User: The target is a DUF7716 domain-containing protein from Vibrio nigripulchritudo.

Target sequence: MYLPKKNKLTFSDLSKIIIESNDLNLGTFCIYTTNSDVIISERTDVYIDDYPTGDEEGEDLFSDFVIEHNLELLYYGDQFVDVINNLRAQNVPLTIENIIIAANFWLENDNFFTFSG

Starting antibody Fv, with heavy (HC) and light (LC) chains each numbered sequentially: VH: DVQLQESGPSLVKPSQTLSLTCSVTGDSLTLSVWSWIRKFPGNRLEYMGYVFNDEITDYNPSLKSRISITRDTSKNQYYLDLNSVTTEDTATYYCANLDKKYWGQGTLVTVSA VL: DIVLTQSPATLSVTPGNSVSLSCRASQSIRNGLHWYQQKSHESPRLLIKYAKTLVSGIPSRFSGSGSGTDFTLSINSVETEDFGMYFCQQDSSSPPTFGGGTKLEIK

This is the structural model for those sequences.
Amino acid sequence: MYLPKKNKLTFSDLSKIIIESNDLNLGTFCIYTTNSDVIISERTDVYIDDYPTGDEEGEDLFSDFVIEHNLELLYYGDQFVDVINNLRAQNVPLTIENIIIAANFWLENDNFFTFSG
Amino acid sequence: DVQLQESGPSLVKPSQTLSLTCSVTGDSLTLSVWSWIRKFPGNRLEYMGYVFNDEITDYNPSLKSRISITRDTSKNQYYLDLNSVTTEDTATYYCANLDKKYWGQGTLVTVSA
Amino acid sequence: DIVLTQSPATLSVTPGNSVSLSCRASQSIRNGLHWYQQKSHESPRLLIKYAKTLVSGIPSRFSGSGSGTDFTLSINSVETEDFGMYFCQQDSSSPPTFGGGTKLEIK
């Protein structure tokens, strides 16, 4: 999957792209936002950009775009893909609503949400 | 079925603008990345950039001063404009959607006096 | 920009033998490496995505391995339709870049 990097998306748009693709990128993107403490909704503005690189001291070195726009890391791509794959493994419909529930739960609890089936 | 087809001139003079059109049938241009890629003599491939919806495109930095990629959703077409070409811009130009695995057949553009 | 170095530039093989093609990145690109085949007068064809995931419809004699900076495309028991150019491509860091290619030819 080749996501539209450096573009402002709603979280709903990002979710639609992921649902339609059915082909998950395992490590070529990160999700950024202006306030990483946000509770994600359909209208939450997000950005896709590269994984940070490491400097010689082991600190994350973010892209010029992330720095210039004062963005904050919301999700590493691997973590978000794990959330989506966990939804699929639970045999839960992959809908925007369910993605939002799972994404918010993971951010709050550092664990996967279990849907009652 | 989705089909991408490049069209435009096969010969352009140095210092002119190279303008190409990609016509897309069988899919919409919305919520997807539509790219231009070129292949030089000697088989070197270069990613040029893309258009996504109405947002600003992300161009290859080596081309950023010379390139513009735009779209017209009413015609289901997207475009490449490359300014101030030199003979080093001679290449086969492809329109592509890498995520959906669609490629045009390519069009050879020669830049020659 | 991430430089992808492919080796060897040309690989001559007798059909039925197995080969491995190398792609090295100038810095870590994690698993964001993809392999393409391009035959004369054709558009590139995706074989392997995300280093090791075989694309639907691609023969199982193709496989990919590696992560970080060192990647390999393997072809078990090369068939006559496999001859052509092979390119690696990364999209882990902007801009996306391609390797210089490996030409696979009949010995």

Expert: All structures and binding effects here are computed estimates, with no experimental test behind them.

User: Is the HC F52W, LC R30H/G32S variant predicted to be the better binder?

Expert: No, predicted far worse, with no reliable pose. In the starting design, HC F52 rests against target P4, N7, L9 and I17, and LC R30 forms a salt bridge with target D78. Tryptophan may crowd that mostly hydrophobic patch, and mostly neutral histidine is a poor substitute for arginine. The start remains the incumbent.

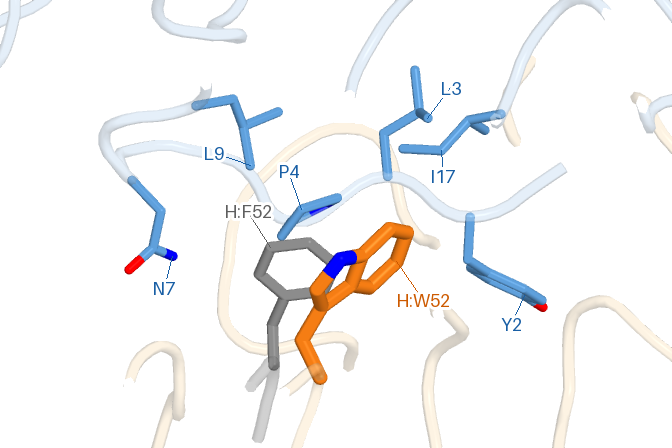
HC F52W near target P4, N7, L9 and I17, with the old side chain gray, the new one orange and target residues blue. Only one of the repeated predictions is pictured each time, with dashes for its possible hydrogen bonds; some don't hold up in repeat predictions, and the text doesn't count them.

User: Tell me if HC D99K, LC S92R/S94H compromises binding.

Expert: Yes, predicted binding is severely compromised, and the placement becomes uncertain. HC D99, in CDR-H3, lies against target M1 and Y2, while LC S94 hydrogen-bonds to target D50. All the replacements are larger and may not fit.

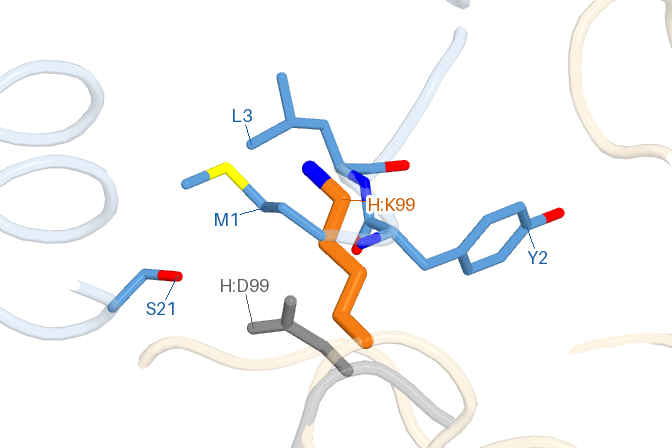
HC D99K, laid onto the earlier design's pose, near target M1, Y2 and S21.

User: Will HC Y50F, LC Y50W let the binder engage the target more strongly?

Expert: No, less strongly in the prediction, with no dependable pose. HC Y50 hydrogen-bonds to target N7 and the K5 backbone, and LC Y50 to the target M1 backbone. Both mutations remove a hydroxyl, which may cost those bonds.

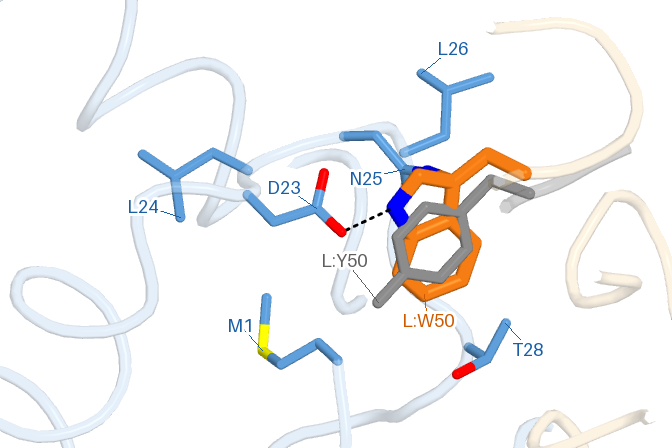
LC Y50W near target M1, N25 and T28.

User: Verdict on HC D99N, LC S94D?

Expert: Predicted beneficial, and this becomes the incumbent. HC N99 keeps the contacts with target M1 and Y2, including the Y2 backbone hydrogen bond, while shedding a negative charge near target D23. LC D94 hydrogen-bonds to target Y2 instead of D50. Relieved repulsion may outweigh the accompanying loss of HC Y50's hydrogen bonds, though neither mutation is tested alone.

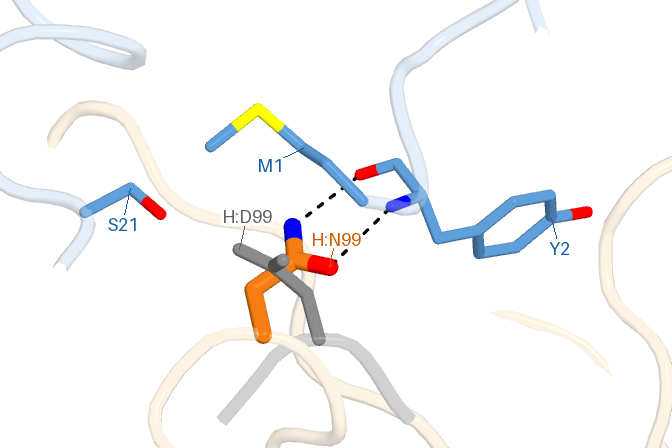
HC D99N near target M1, Y2 and S21.

User: Does the HC Y50F, LC R30S/D91V variant hold the target more tightly?

Expert: Seemingly not; its predicted grip loosens sharply and no clear pose emerges. HC Y50 now lies against target Y2 and P4, which phenylalanine could also do. Likelier costs are losing LC R30's salt bridge to target D78, or putting branched valine at LC 91, near target Y2.

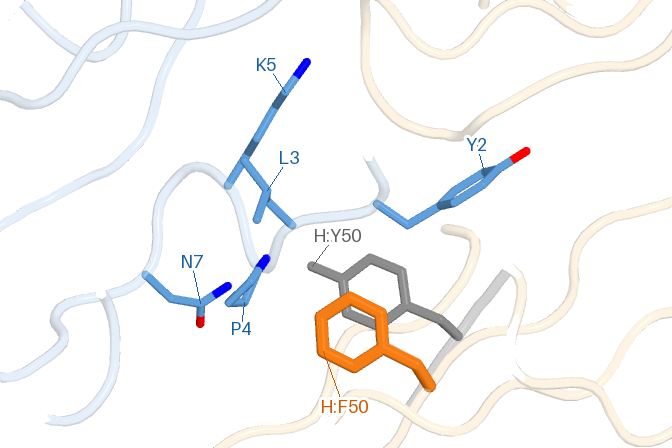
HC Y50F near target Y2, P4 and N7.

User: Is HC I56P, LC S92D predicted to be the better binder?

Expert: No, predicted comparable, so the incumbent stays. HC 56 loses its contact with target N7, and LC 92 gives up a backbone hydrogen bond with target K5 and only grazes T28. New contacts from HC V33 to target P4 and HC F52 to target N7 may compensate.

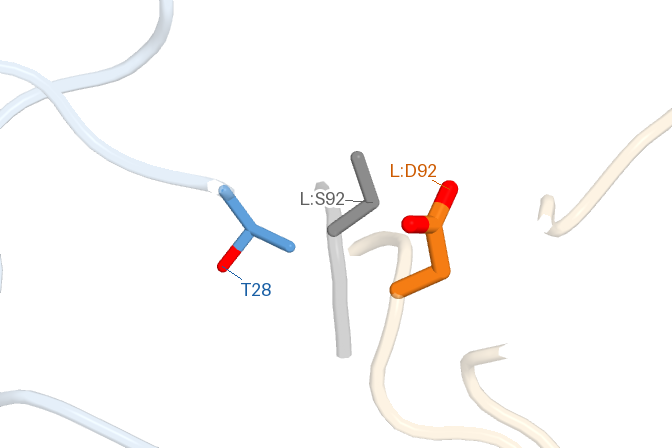
LC S92D near target T28.

User: Tell me if LC G32R/Y50N compromises binding.

Expert: Yes, heavily, by the prediction. LC R32 gains a salt bridge with target D23, and LC N50 hydrogen-bonds to the same residue. However, the tyrosine's bonds to the target M1 and N25 backbones go, as does HC Y47's contact with target Y2. Arginine in a glycine's space may disturb the fit, but the contacts do not clearly explain so large a drop.

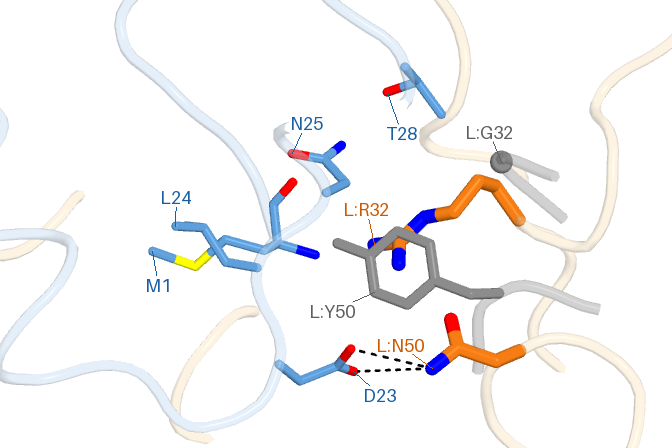
LC G32R/Y50N near target M1, D23, N25 and T28.

User: Will HC L31I/D58N let the binder engage more strongly?

Expert: No, about as strongly in the model, so neither is kept. HC L31, in CDR-H1, leans on target D13 and K16, whereas isoleucine only brushes D13 and E20. HC 58 stays marginal, and LC D91 gains contact with target Y2, perhaps offsetting the loss.

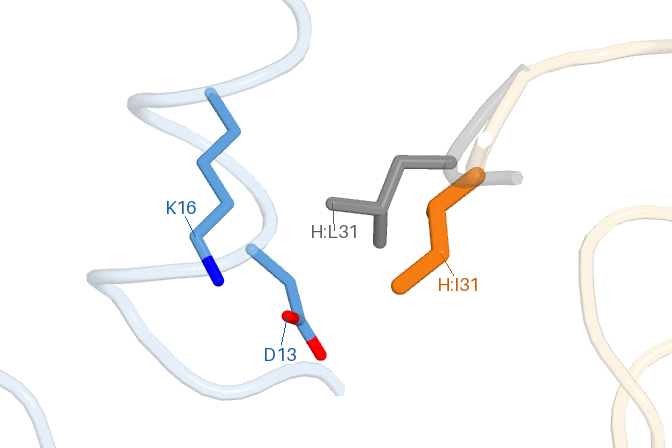
HC L31I near target D13 and K16.

User: Verdict on HC L31F/F52S?

Expert: Predicted strongly detrimental, without a trustworthy pose. Serine is too small and polar to replace HC F52's ring against target P4, L9 and I17. That is a plausible cause, and it leaves phenylalanine's own effect at HC 31 unknown.

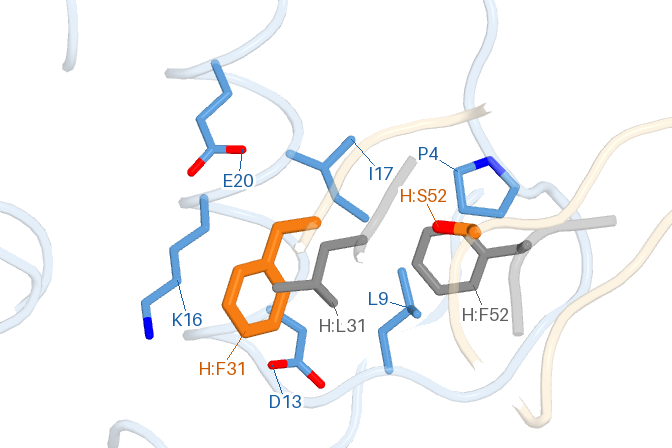
HC L31F/F52S near target P4, L9, D13, K16 and I17.

User: Does HC L31M, LC Y50R/S92V hold on more tightly?

Expert: Seemingly not; the modeled grip loosens greatly and the pose is unresolved. LC Y50, in CDR-L2, lies along target D23 and N25. Arginine could complement D23, but LC K49 already pairs with it in the starting design, so more positive charge may be unhelpful. The other mutations could also be responsible.

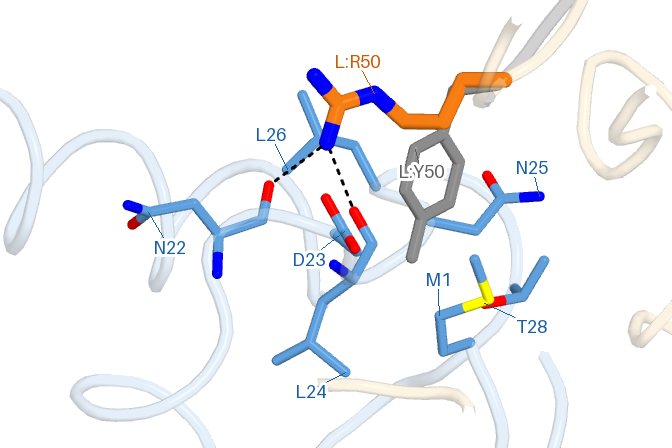
LC Y50R near target M1, D23 and N25.

User: Is HC L31Y, LC Y50Q predicted to be the better binder?

Expert: Yes, predicted better, making it the incumbent. HC Y31 keeps leucine's contacts with target D13 and K16 and adds a hydrogen bond to K16; a ring with a polar tip seems suited to this charged helix. LC Q50 retains only the contact with target N25. HC K100 also settles against target E20, although HC D27 now brings a like charge near it. The mutations share the credit.

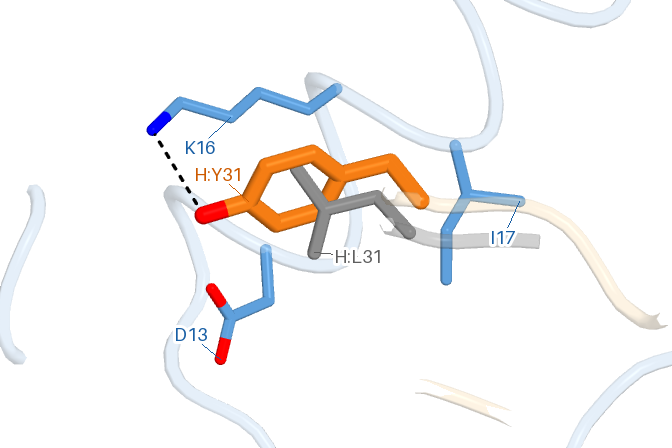
HC L31Y near target D13, K16 and I17.

User: Tell me if HC K100R, LC Q50Y/S92F compromises binding.

Expert: Yes, predicted binding falls steeply. HC R100 keeps the salt bridge with target E20 but loses lysine's close packing there, and HC V33 loses target L3. LC Y50 and F92 both add contacts, including with target T28, so the contact changes explain the drop poorly.

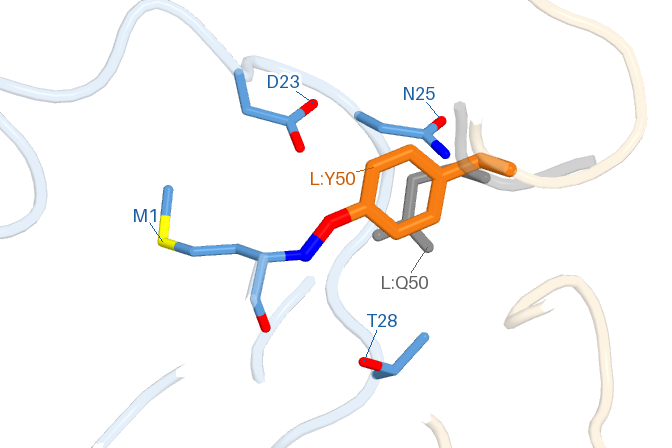
LC Q50Y near target M1, D23, N25 and T28.

User: Will HC K100N, LC D91V let the binder engage more strongly?

Expert: No, it is predicted to engage far less strongly, with no settled pose. Neutral asparagine cannot keep HC K100's salt bridge to target E20. LC D91 now sits against target Y2, and valine there again accompanies a large loss, perhaps through crowding.

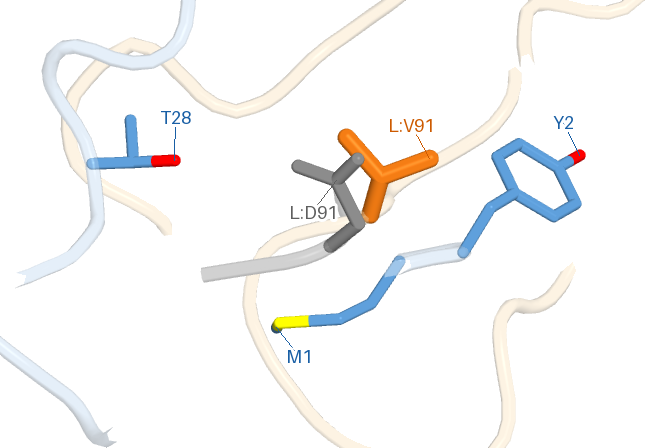
LC D91V near target M1, Y2 and T28.

User: Verdict on HC V33L, LC G32A/D91A?

Expert: Beneficial in the prediction, and all are carried into the new incumbent. HC L33 keeps target Y2 and L3, and LC A32 still only skims target T28. LC A91 stays against target Y2, while its backbone hydrogen-bonds to T28 instead of K5. LC H34 and HC K101 gain contacts with target L26. A small, uncharged residue at LC 91 may let this target loop sit closer, though its effect is not isolated.

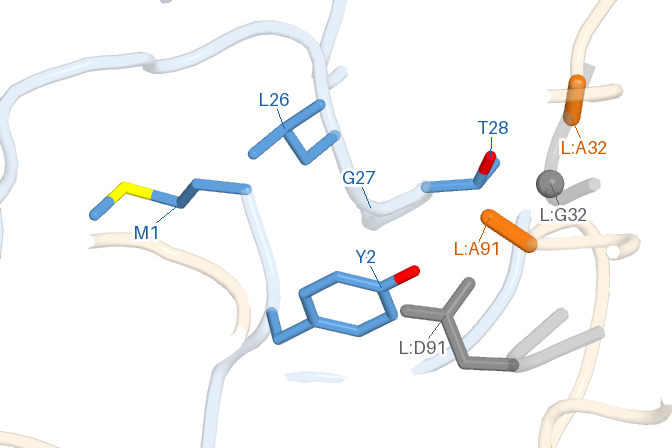
LC G32A/D91A near target Y2, L26 and T28.

User: Does HC L33I/K100R, LC P96L hold on more tightly?

Expert: Seemingly not; its predicted grip is much looser. HC I33 adds target P4 and LC L96 presses against target Y2, but HC N99 loses target M1. HC R100 trades the target E20 salt bridge for a hydrogen bond to its backbone. Arginine may fit less well than lysine, or the target's N-terminus may be displaced.

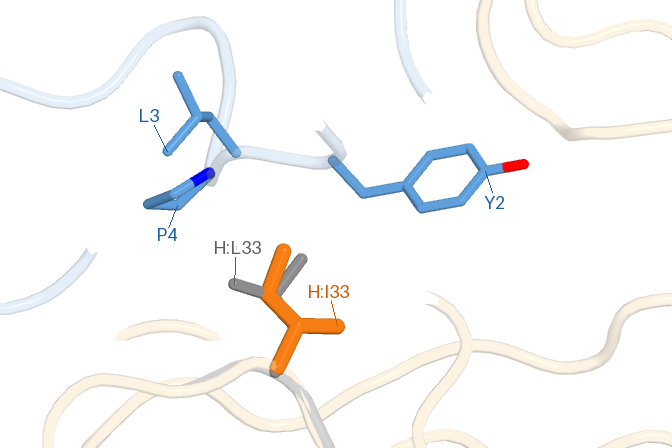
HC L33I near target Y2, L3 and P4.

User: Is LC Q50Y/S92F predicted to be the better binder here?

Expert: No, predicted worse. LC Y50 adds hydrogen bonds to target D23 and the M1 backbone, and LC F92 meets target T28. Meanwhile HC K101 loses its salt bridge to target D23 and HC Y31 loses target I17. The rings may shift the binder at the expense of existing contacts.

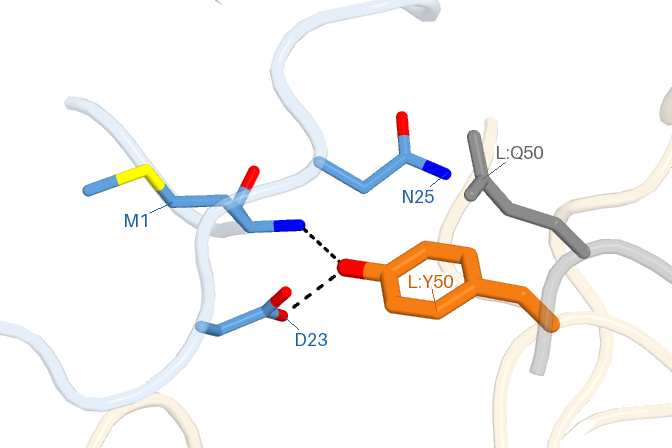
LC Q50Y near target M1, D23 and N25.

User: Which design comes out best?

Expert: The one with HC L31Y/V33L/D99N and LC G32A/Y50Q/D91A/S94D, predicted to bind far better than the start, with a confidently modeled interface.

Final sequence: VH: DVQLQESGPSLVKPSQTLSLTCSVTGDSLTYSLWSWIRKFPGNRLEYMGYVFNDEITDYNPSLKSRISITRDTSKNQYYLDLNSVTTEDTATYYCANLNKKYWGQGTLVTVSA VL: DIVLTQSPATLSVTPGNSVSLSCRASQSIRNALHWYQQKSHESPRLLIKQAKTLVSGIPSRFSGSGSGTDFTLSINSVETEDFGMYFCQQASSDPPTFGGGTKLEIK

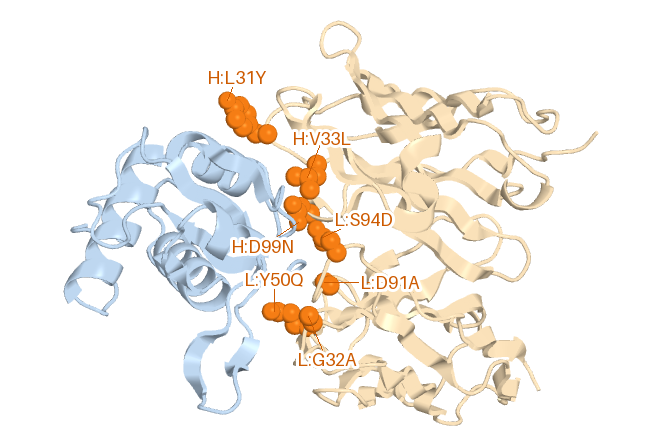
The final complex, with the target pale blue, the binder pale orange and side chains that differ from the start as orange spheres.

User: What does this target want from a binder?

Expert: The predictions favor enclosing target M1 to P4, especially Y2, with hydrophobic HC L33 and L98, neutral polar HC N99 and LC Q89, and small LC A91. Aromatic HC Y50 and F52 cover target P4, with F52 also reaching I17, while HC Y31 offers target K16 a hydrogen bond. Acidic target residues get positive partners: HC K100 for E20, HC K101 and LC K49 for D23, and LC R30 for D78. Along target N25 to T28, the favored set is polar LC Q50 and H34 with small LC A32.

The predictions argue against replacing HC F52, HC K100 or LC R30, against valine at LC 91, and against bulk at LC 32 or 92. Because every step combines mutations, these single-position preferences remain inferences.